Engineer: The target is a phage tail assembly protein from Pseudomonadota, possibly a single domain of it, and the binder is an antibody Fv.
Target: MTKPIKQIASVTLEAPVIRGEQTIEVVELRRPQAGELRGLSLSDLLNMEVTAVIKLLPRISTPALLEQEVAALEPQDLVSIAAEIAGFLLPKSALEAGFQTA
Starting Fv: VH: DVKLQESGGGSVKLGGSLKLSCVVSGFTFRFKTMSWVRQTPEKRLELVAVINYDGSKKYYPDNVKGRFTISRDNAENTLYLQMSSLKSEDTALYYCARSRGPFTDMDYWGQGTSVTVSS VL: DIQLTQSPASLAVSLGQRATISCRASQSITYLDLDFLHWYQHKPGQPPKLLIKYATELESGVPARFSGSGSGTDFTLNIHPVEEEDTATYYCQHTLKLPFTFGGGTKLEIK

Computed backbone of the complex, before any changes:
């Protein structure tokens, strides 16, 4: 018996993305499908490599971020997003027997 | 330039307590997953604790759960291990180790700090 | 827990020859076509050093004479040609699920 697999994560940006008159303060991330991972190294995503995150994020974010917007994110926001992406790619067994809340 | 330096080891009696520190430099500490790994006198390596980048998630194997606490101070670039109710089996060389993500390899390790638990 | 069994426990290899070290997992450590198996070198008086990540990926700065192969439950570290500086104990580790565990180590000596 397994817990439901998380499909969506939300990240509140420390530094909002400004797009003309629009301000993006929260980015929703969805669990990537296999086609969305095409051309990306899973090991790079798990290791939170910046280049891999920059390429994936436009494919799975709502609102859909542009690559130049992702590249301009503050480092702490990029790390928060990369951590959520890595969590989507972790084995189901890790989610069931993994980290404990402090 | 990446450096991890453990300290705080020593000799302690059964049931005693000890707090280990690991001071780091050469990388952005608040972005990394950190672990404590120990090497037993038999030269086995054992995971002792893991903490994610902001400290919100922690892991302890059953043999130390309830006795050991991992924590981090991101402002001071320091990782901690508070050990309590120490047993003879806790005698080991304790390493801190850095990981790029929560389920990734450990790409940098410190020199270790020795803990001896005696009766 | 997933157990890793290394063999041999020790070996002696002539300079310039090939060293082959085996690591076997008690269950598959493959997920999404990625093997969660890593190799470390540990020399006395030094911190452990990452050599190979995800079974086959050479870590930056590690000489190309180190290579990894295998998948599923059976993994191999190869060192060719062996050099004097390779005298060390080698450990495999998995990170598929918690707790992460290590193999028992393989001591390599240059004869």
């Amino acid at each position: 018996m397994t817990k439901p697999i998380k499909q969506i994560a939300s990240v509140t940006l420390e530094a909002p993305v400004i797009r003309g008159e629009q301000t993006i303060e929260v980015v929703e991330l969805r669990r990537p499908q296999a086609g969305e991972l095409r051309g990306l190294s899973l090991s790079d995503l798990l290791n939170m490599e910046v280049t891999a995150v920059i390429k994936l994020l436009p494919r799975i974010s709502t609102p859909a971020l542009l690559e130049q917007e992702v590249a301009a994110l503050e480092p702490q926001d990029l790390v928060s997003i990369a951590a959520e992406i890595a969590g989507f790619l972790l084995p189901k067994s890790a989610l069931e027997a993994g980290f404990q809340t402090a | 330039d990446v450096k991890l330096q453990e300290s705080g080891g020593g000799s302690v009696k059964l049931g005693g307590s000890l707090k280990l520190s690991c001071v780091v430099s050469g990388f952005t500490f608040r972005f990394k997953t950190m672990s404590w790994v120990r090497q037993t006198p038999e030269k086995r390596l054992e995971l002792v604790a893991v903490i994610n980048y902001d400290g919100s998630k922690k892991y302890y194997p059953d043999n130390v759960k309830g006795r050991f606490t991992i924590s981090r101070d991101n402002a001071e670039n320091t990782l901690y291990l508070q050990m309590s109710s120490l047993k003879s089996e806790d005698t080991a060389l304790y390493y801190c180790a850095r990981s790029r993500g929560p389920f990734t390899d450990m790409d940098y390790w410190g020199q270790g700090t020795s803990v001896t638990v005696s009766s | 827990d997933i157990q890793l069994t290394q063999s041999p426990a020790s070996l002696a290899v002539s300079l310039g020859q090939r060293a082959t070290i085996s690591c076997r997992a008690s269950q598959s450590i493959t997920y999404l076509d990625l093997d969660f198996l890593h190799w470390y070198q540990h020399k006395p008086g030094q911190p452990p050093k990452l050599l190979i990540k995800y079974a086959t990926e050479l870590e930056s700065g590690v000489p190309a004479r180190f290579s990894g192969s295998g998948s599923g439950t059976d993994f191999t570290l190869n060192i060719h040609p062996v050099e004097e500086e390779d005298t060390a104990t080698y450990y495999c580790q998995h990170t598929l699920k918690l707790p992460f565990t290590f193999g028992g180590g393989t001591k390599l000596e240059i004869k």
Where does the antibody sit?

Analyst: It covers helical stretches around target L42 to N47 and P75 to A83, plus the helix and loop residues from L89 onward. Numbering is sequential along each chain, including VH and VL. All structures and binding effects here are computed, not measured.

Engineer: What does VL L34→F do in CDR-L1?

Analyst: It is expected to reduce affinity sharply. The ring keeps leucine's contacts with target L42 and S43 and adds L46, but VL L32 loses target L42 and VH F31 loses target Q76. The extra bulk may disturb the wider fit.

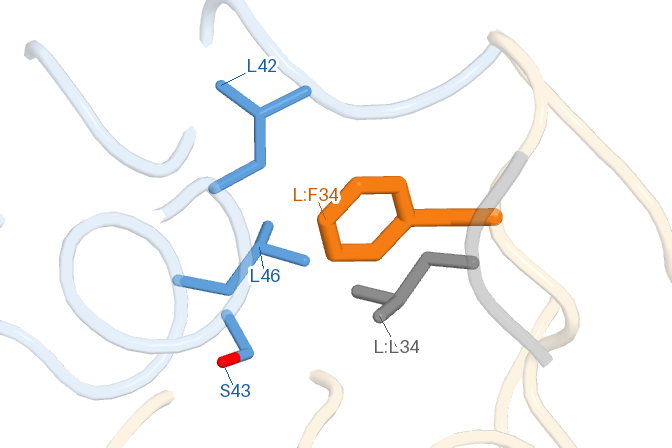
VL L34→F beside target L42, S43 and L46, with the old side chain gray, the new one orange and the target blue. Throughout, dashed lines are the polar contacts of just the one model drawn; the text follows the consensus of the predictions, so the two can differ.

Engineer: And VL K53→D, in the framework?

Analyst: That variant is predicted to bind more weakly. Lysine only grazes target N47. Aspartate hydrogen-bonds to it, but VL Y54 loses its own bond to N47, so the new bond may merely displace a useful one.

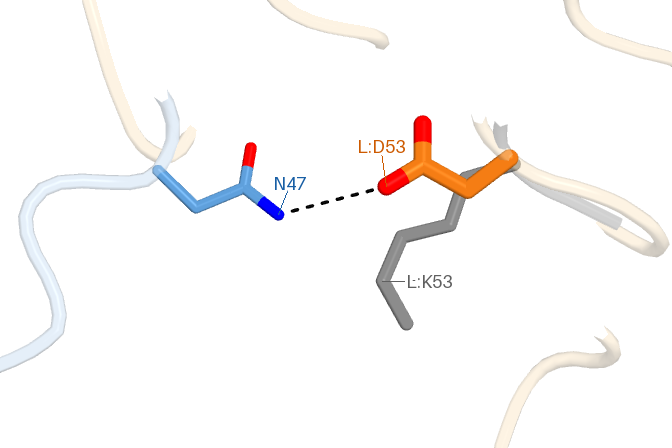
VL K53→D with target N47.

Engineer: What about VH D105→Q in CDR-H3?

Analyst: It is expected to enhance affinity and becomes the running best. Aspartate hardly reaches target N47, whereas the longer glutamine hydrogen-bonds to it. VH R100 also gains a bond to the N47 backbone and a salt bridge with target E49. Better reach may anchor the loop.

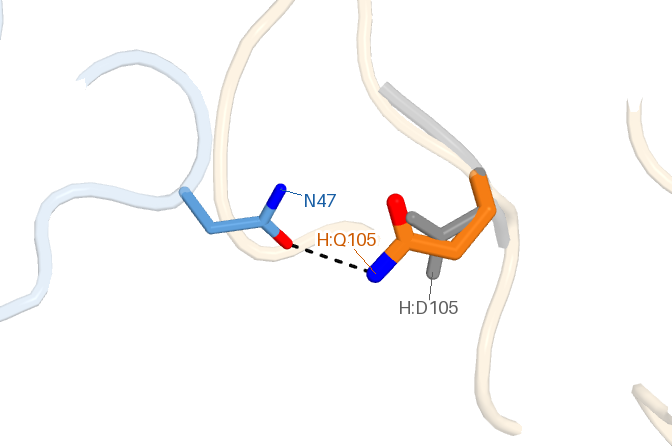
VH D105→Q with target N47.

Engineer: With that carried forward, how does VL Y31→L fare in CDR-L1?

Analyst: A weaker binder is expected. Tyrosine lies against target L90 and P91, while leucine keeps only P91, and VL L96 loses that proline too. A broad ring probably covers this nonpolar patch better.

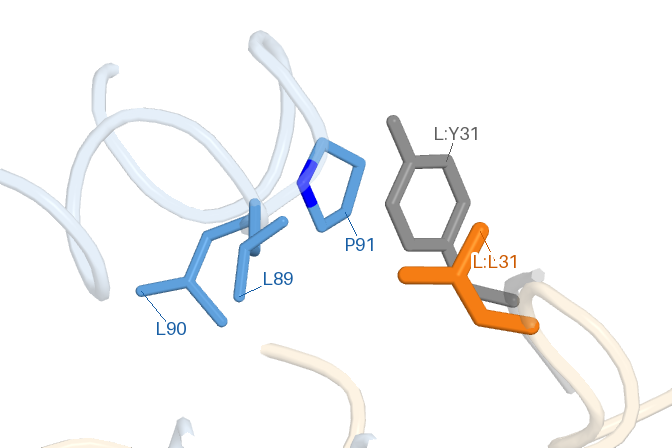
VL Y31→L near target L89, L90 and P91.

Engineer: And VH T104→S in CDR-H3?

Analyst: The mutation is expected to reduce affinity. Threonine sits against target L46 and N47, which serine scarcely touches, and VH R100 loses its bond to the N47 backbone. Threonine's methyl group seems to fill useful space.

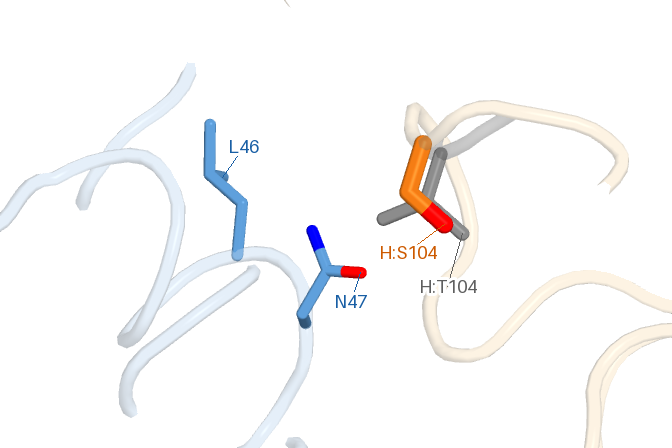
VH T104→S beside target L46 and N47.

Engineer: What happens with VL L96→P in CDR-L3?

Analyst: It is predicted to bind more weakly. Proline adds target L90 and A94 to leucine's contact with P91, but VH F103 loses target A94 and VH T104 loses target L46. The local gain may come at the expense of CDR-H3.

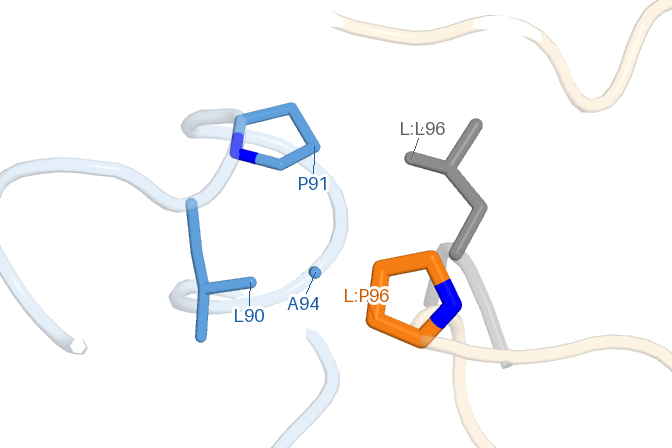
VL L96→P with target L90, P91 and A94.

Engineer: And VH Y59→F in CDR-H2?

Analyst: Predicted affinity is about the same, so tyrosine stays. Both rings rest against target G98 and F99, suggesting that the hydroxyl contributes little.

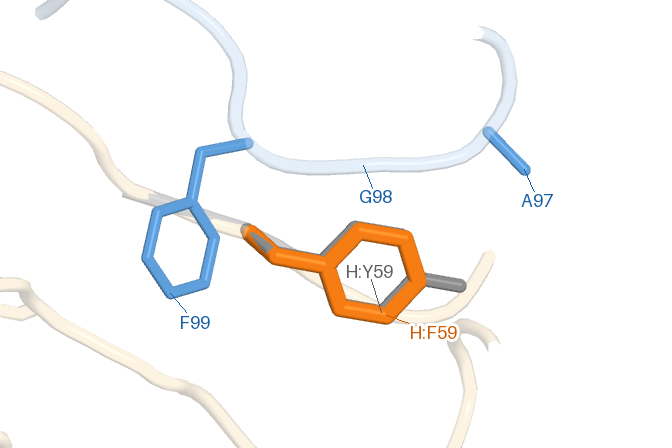
VH Y59→F near target A97, G98 and F99.

Engineer: What does VL Y31→D give?

Analyst: It is expected to be a weaker binder. Aspartate keeps target P91 and hydrogen-bonds to the K92 backbone but, like leucine, gives up L90. The new bond apparently cannot replace the ring's coverage.

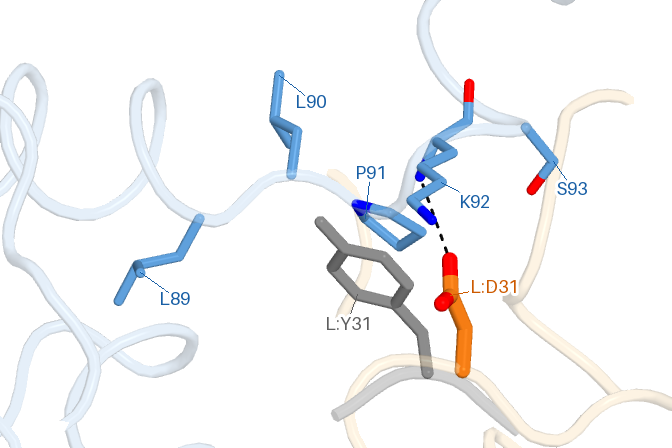
VL Y31→D beside target L89 through S93.

Engineer: How about VH F31→Y and S56→N together with VL Y31→D and F36→E?

Analyst: The set is expected to reduce affinity. VH Y31 loses target Q76, and VH N56 loses serine's backbone bond to target A102. Both VL positions lose target L90, and VL E36 only brushes target L46. The cost cannot be assigned to one mutation, though VL Y31→D is also unfavorable alone.

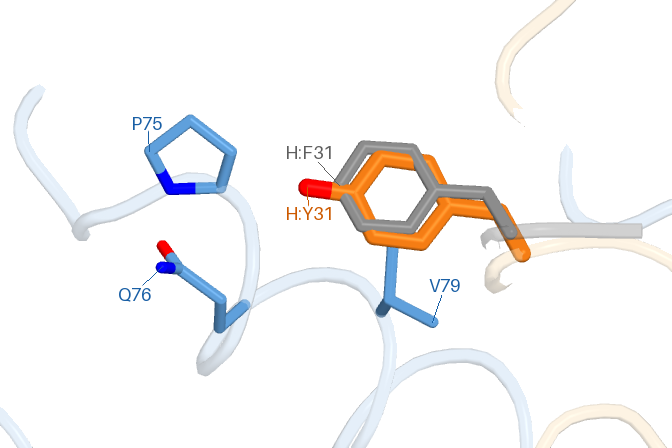
VH F31→Y with target P75, Q76 and V79.

Engineer: And VH R30→Y in CDR-H1?

Analyst: The variant is predicted to bind more weakly. Tyrosine settles against target Q76, which arginine hardly meets, but VH F31 loses that same residue and VH R100 loses its bond to the target N47 backbone. The neighbors may be competing for Q76.

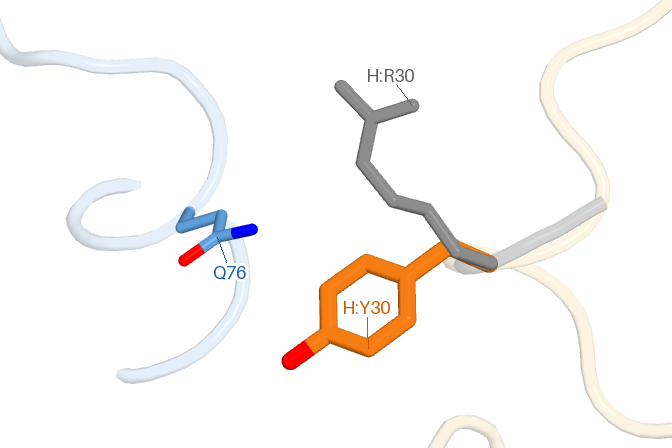
VH R30→Y with target Q76.

Engineer: What about combining VH F31→G, R100→P and Q105→E with VL D33→G?

Analyst: Little change in affinity is expected, and the running best stands. VH G31 gives up most of the ring's contact with target P75, Q76 and V79. VH P100 still touches target N47 but lacks arginine's hydrogen bond and salt bridge. VH E105 keeps the bond to N47, and VL position 33 makes no steady contact either way. The contacts don't explain why these losses are tolerated.

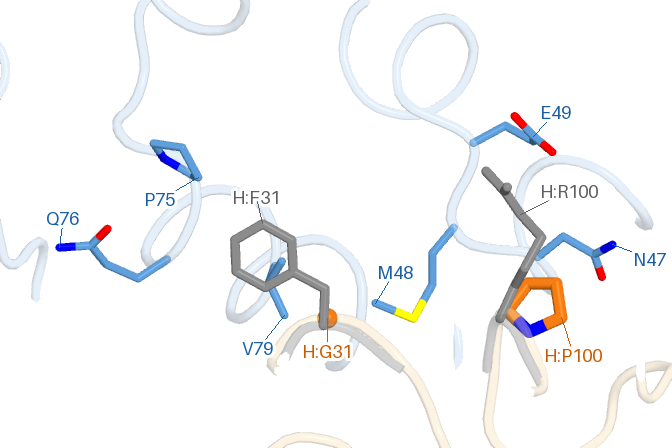
VH R100→P and F31→G with target N47, M48, E49, P75, Q76 and V79.

Engineer: And VH F103→V in CDR-H3?

Analyst: Weaker binding is predicted. Phenylalanine lies against target L90 and A94, while valine meets L95 and F99 instead, and VH P102 shifts away from F99. The smaller side chain probably lets the loop settle in a less favorable position.

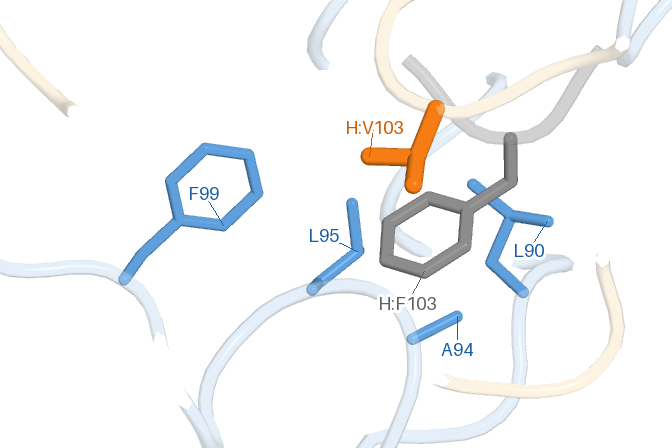
VH F103→V among target L90, A94, L95 and F99.

Engineer: What comes of VH K58→M and T104→M with VL L34→I and F36→I?

Analyst: This is expected to be a much weaker binder. The original residues reach target L42, S43, L46, N47, L90, Q100 and A102, but the variant has no reliably predicted placement. Neither its contacts nor a responsible mutation can be identified.

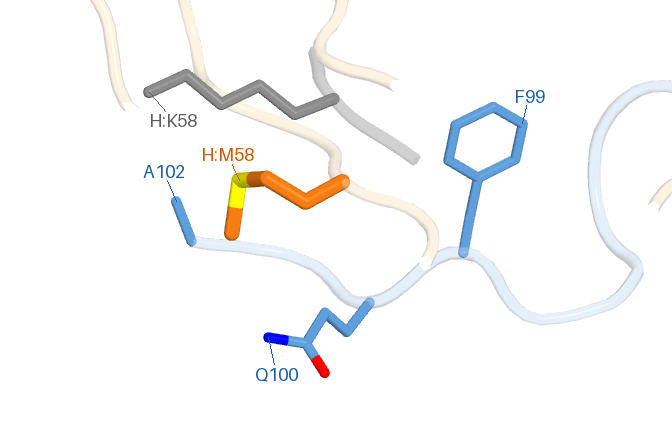
VH K58→M with target F99, Q100 and A102.

Engineer: And VH K58→F alone, in CDR-H2?

Analyst: Expected affinity is essentially unchanged, so lysine stays. Phenylalanine adds contact with target Q100 and T101 to that with A102, and the backbone bond to Q100 persists. A bond between backbones needs no particular side chain, which may explain the tolerance.

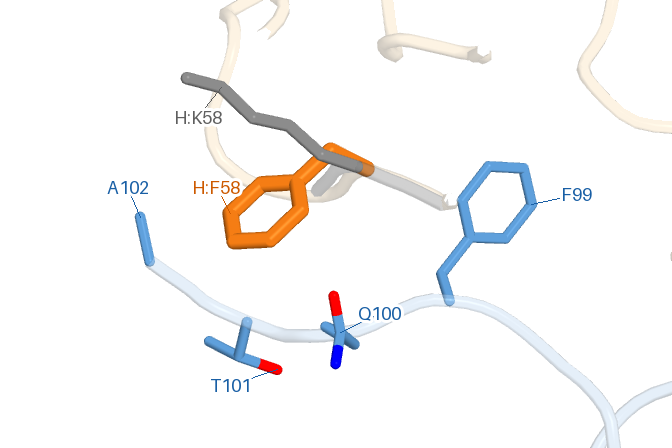
VH K58→F along target F99 through A102.

Engineer: What does VH P102→R do in CDR-H3?

Analyst: It is expected to reduce affinity. Arginine leaves proline's partner, target F99, to touch A83 and hydrogen-bond to its backbone. VH V50 also loses F99, so the nonpolar cluster around that ring seems worth more than the new bond.

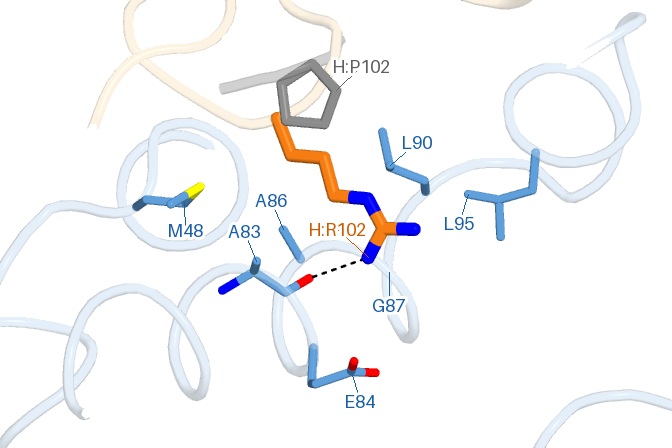
VH P102→R near target M48, A83, L90 and L95.

Engineer: And VL F36→R in CDR-L1?

Analyst: That variant is predicted to bind more tightly and becomes the running best. Arginine gives up target L90, keeps L46 and hydrogen-bonds to the L89 backbone. VL Y31 and L32 also gain target L89, though VL L32 loses target L42 and VH Q105 loses its bond to target N47. Arginine's long stem and hydrogen-donating tip plausibly suit a leucine near an available backbone carbonyl.

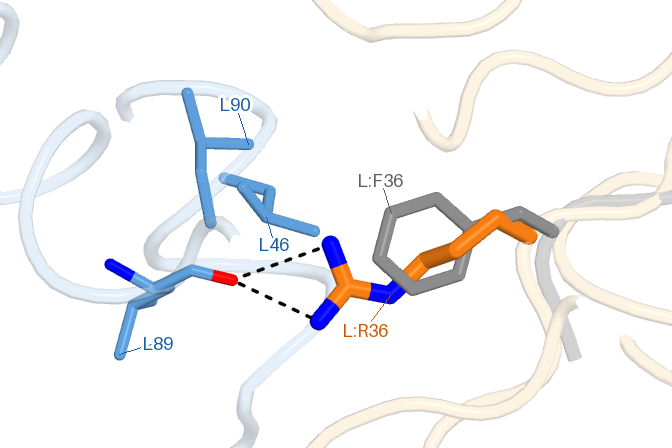
VL F36→R with target L46, L89 and L90.

Engineer: On that background, what about VL L96→Y?

Analyst: It is predicted to bind about equally well and is not kept. Tyrosine touches target P91 as leucine does, while VH Y53 loses a hydrogen bond to target S80. There appears to be room for the ring, but no clear benefit.

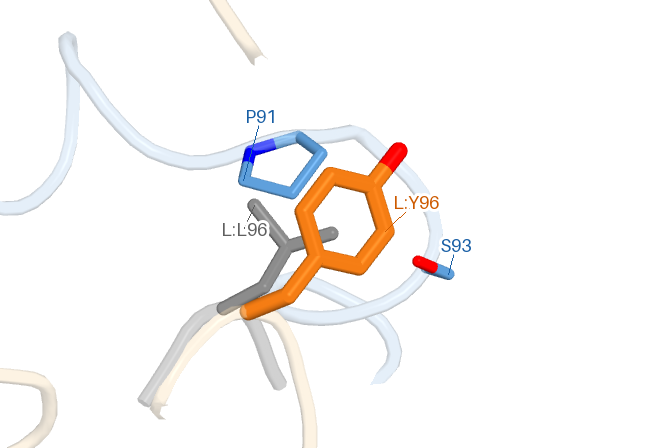
VL L96→Y near target P91 and S93.

Engineer: And VH K58→I and R100→P with VL Y31→H and L96→Y?

Analyst: The combination is expected to be a stronger binder and becomes the running best. VL H31 loses target L89 but keeps a ring against L90 and P91, adding a hydrogen bond to the L90 backbone. VH I58 and VL Y96 preserve their predecessors' contacts. VH P100 forfeits the bond to target N47 and the salt bridge with E49, while VH Q105 regains its bond to N47. No single mutation can take the credit.

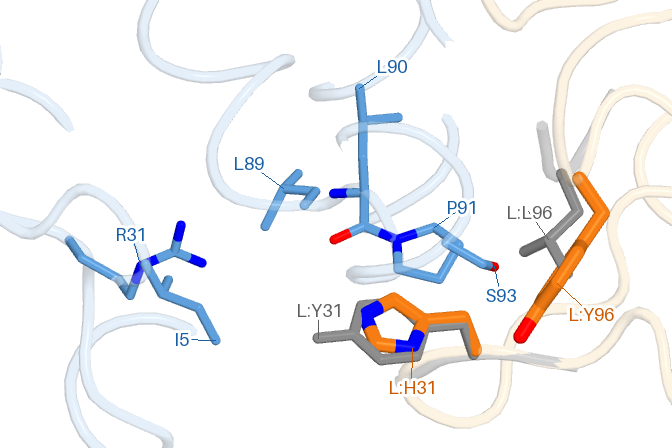
VL Y31→H and L96→Y with target residues including L89, L90, P91 and S93.

Engineer: Which design is best overall?

Analyst: That variant, carrying VH K58→I, R100→P and D105→Q with VL Y31→H, F36→R and L96→Y. It is predicted to bind far more tightly than the start, with a confidently modelled interface.
Final Fv: VH: DVKLQESGGGSVKLGGSLKLSCVVSGFTFRFKTMSWVRQTPEKRLELVAVINYDGSKIYYPDNVKGRFTISRDNAENTLYLQMSSLKSEDTALYYCARSPGPFTQMDYWGQGTSVTVSS VL: DIQLTQSPASLAVSLGQRATISCRASQSITHLDLDRLHWYQHKPGQPPKLLIKYATELESGVPARFSGSGSGTDFTLNIHPVEEEDTATYYCQHTYKLPFTFGGGTKLEIK

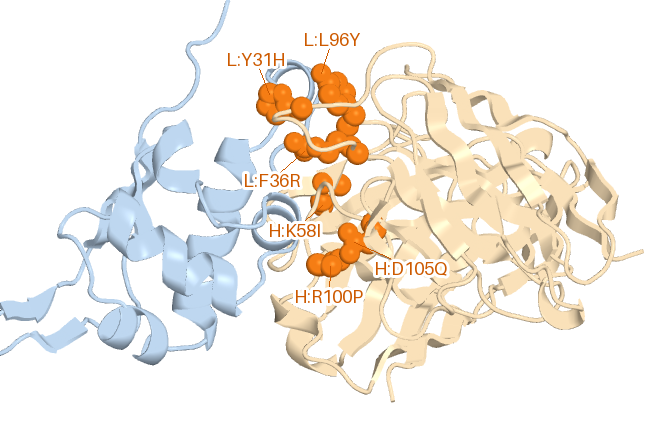
The whole final complex, with the target pale blue, the binder pale orange and side chains that differ from the start as orange spheres.

Engineer: What does this target want from a binder?

Analyst: The predictions favor close nonpolar coverage with well-placed hydrogen bonds. Around target L42 to N47, they favor leucine at VL 34, threonine at VH 104, and hydrogen bonds to N47 from VL Y54 and a glutamine at VH 105. Around target L89 to P91, they favor a ring at VL 31, phenylalanine at VH 103, and an arginine at VL 36 that reaches the backbone. Target F99 suits the nonpolar surfaces of VH V50, P102 and an aromatic VH 59. VH 58 and VL 96 allow some variety, and the salt bridge with target E49 appears dispensable.

The predictions argue against enlarging VL 34, shrinking VH 103 or 104, and placing proline at VL 96. They also caution against adding a contact at the cost of a neighbor's, as with VL K53→D and VH R30→Y.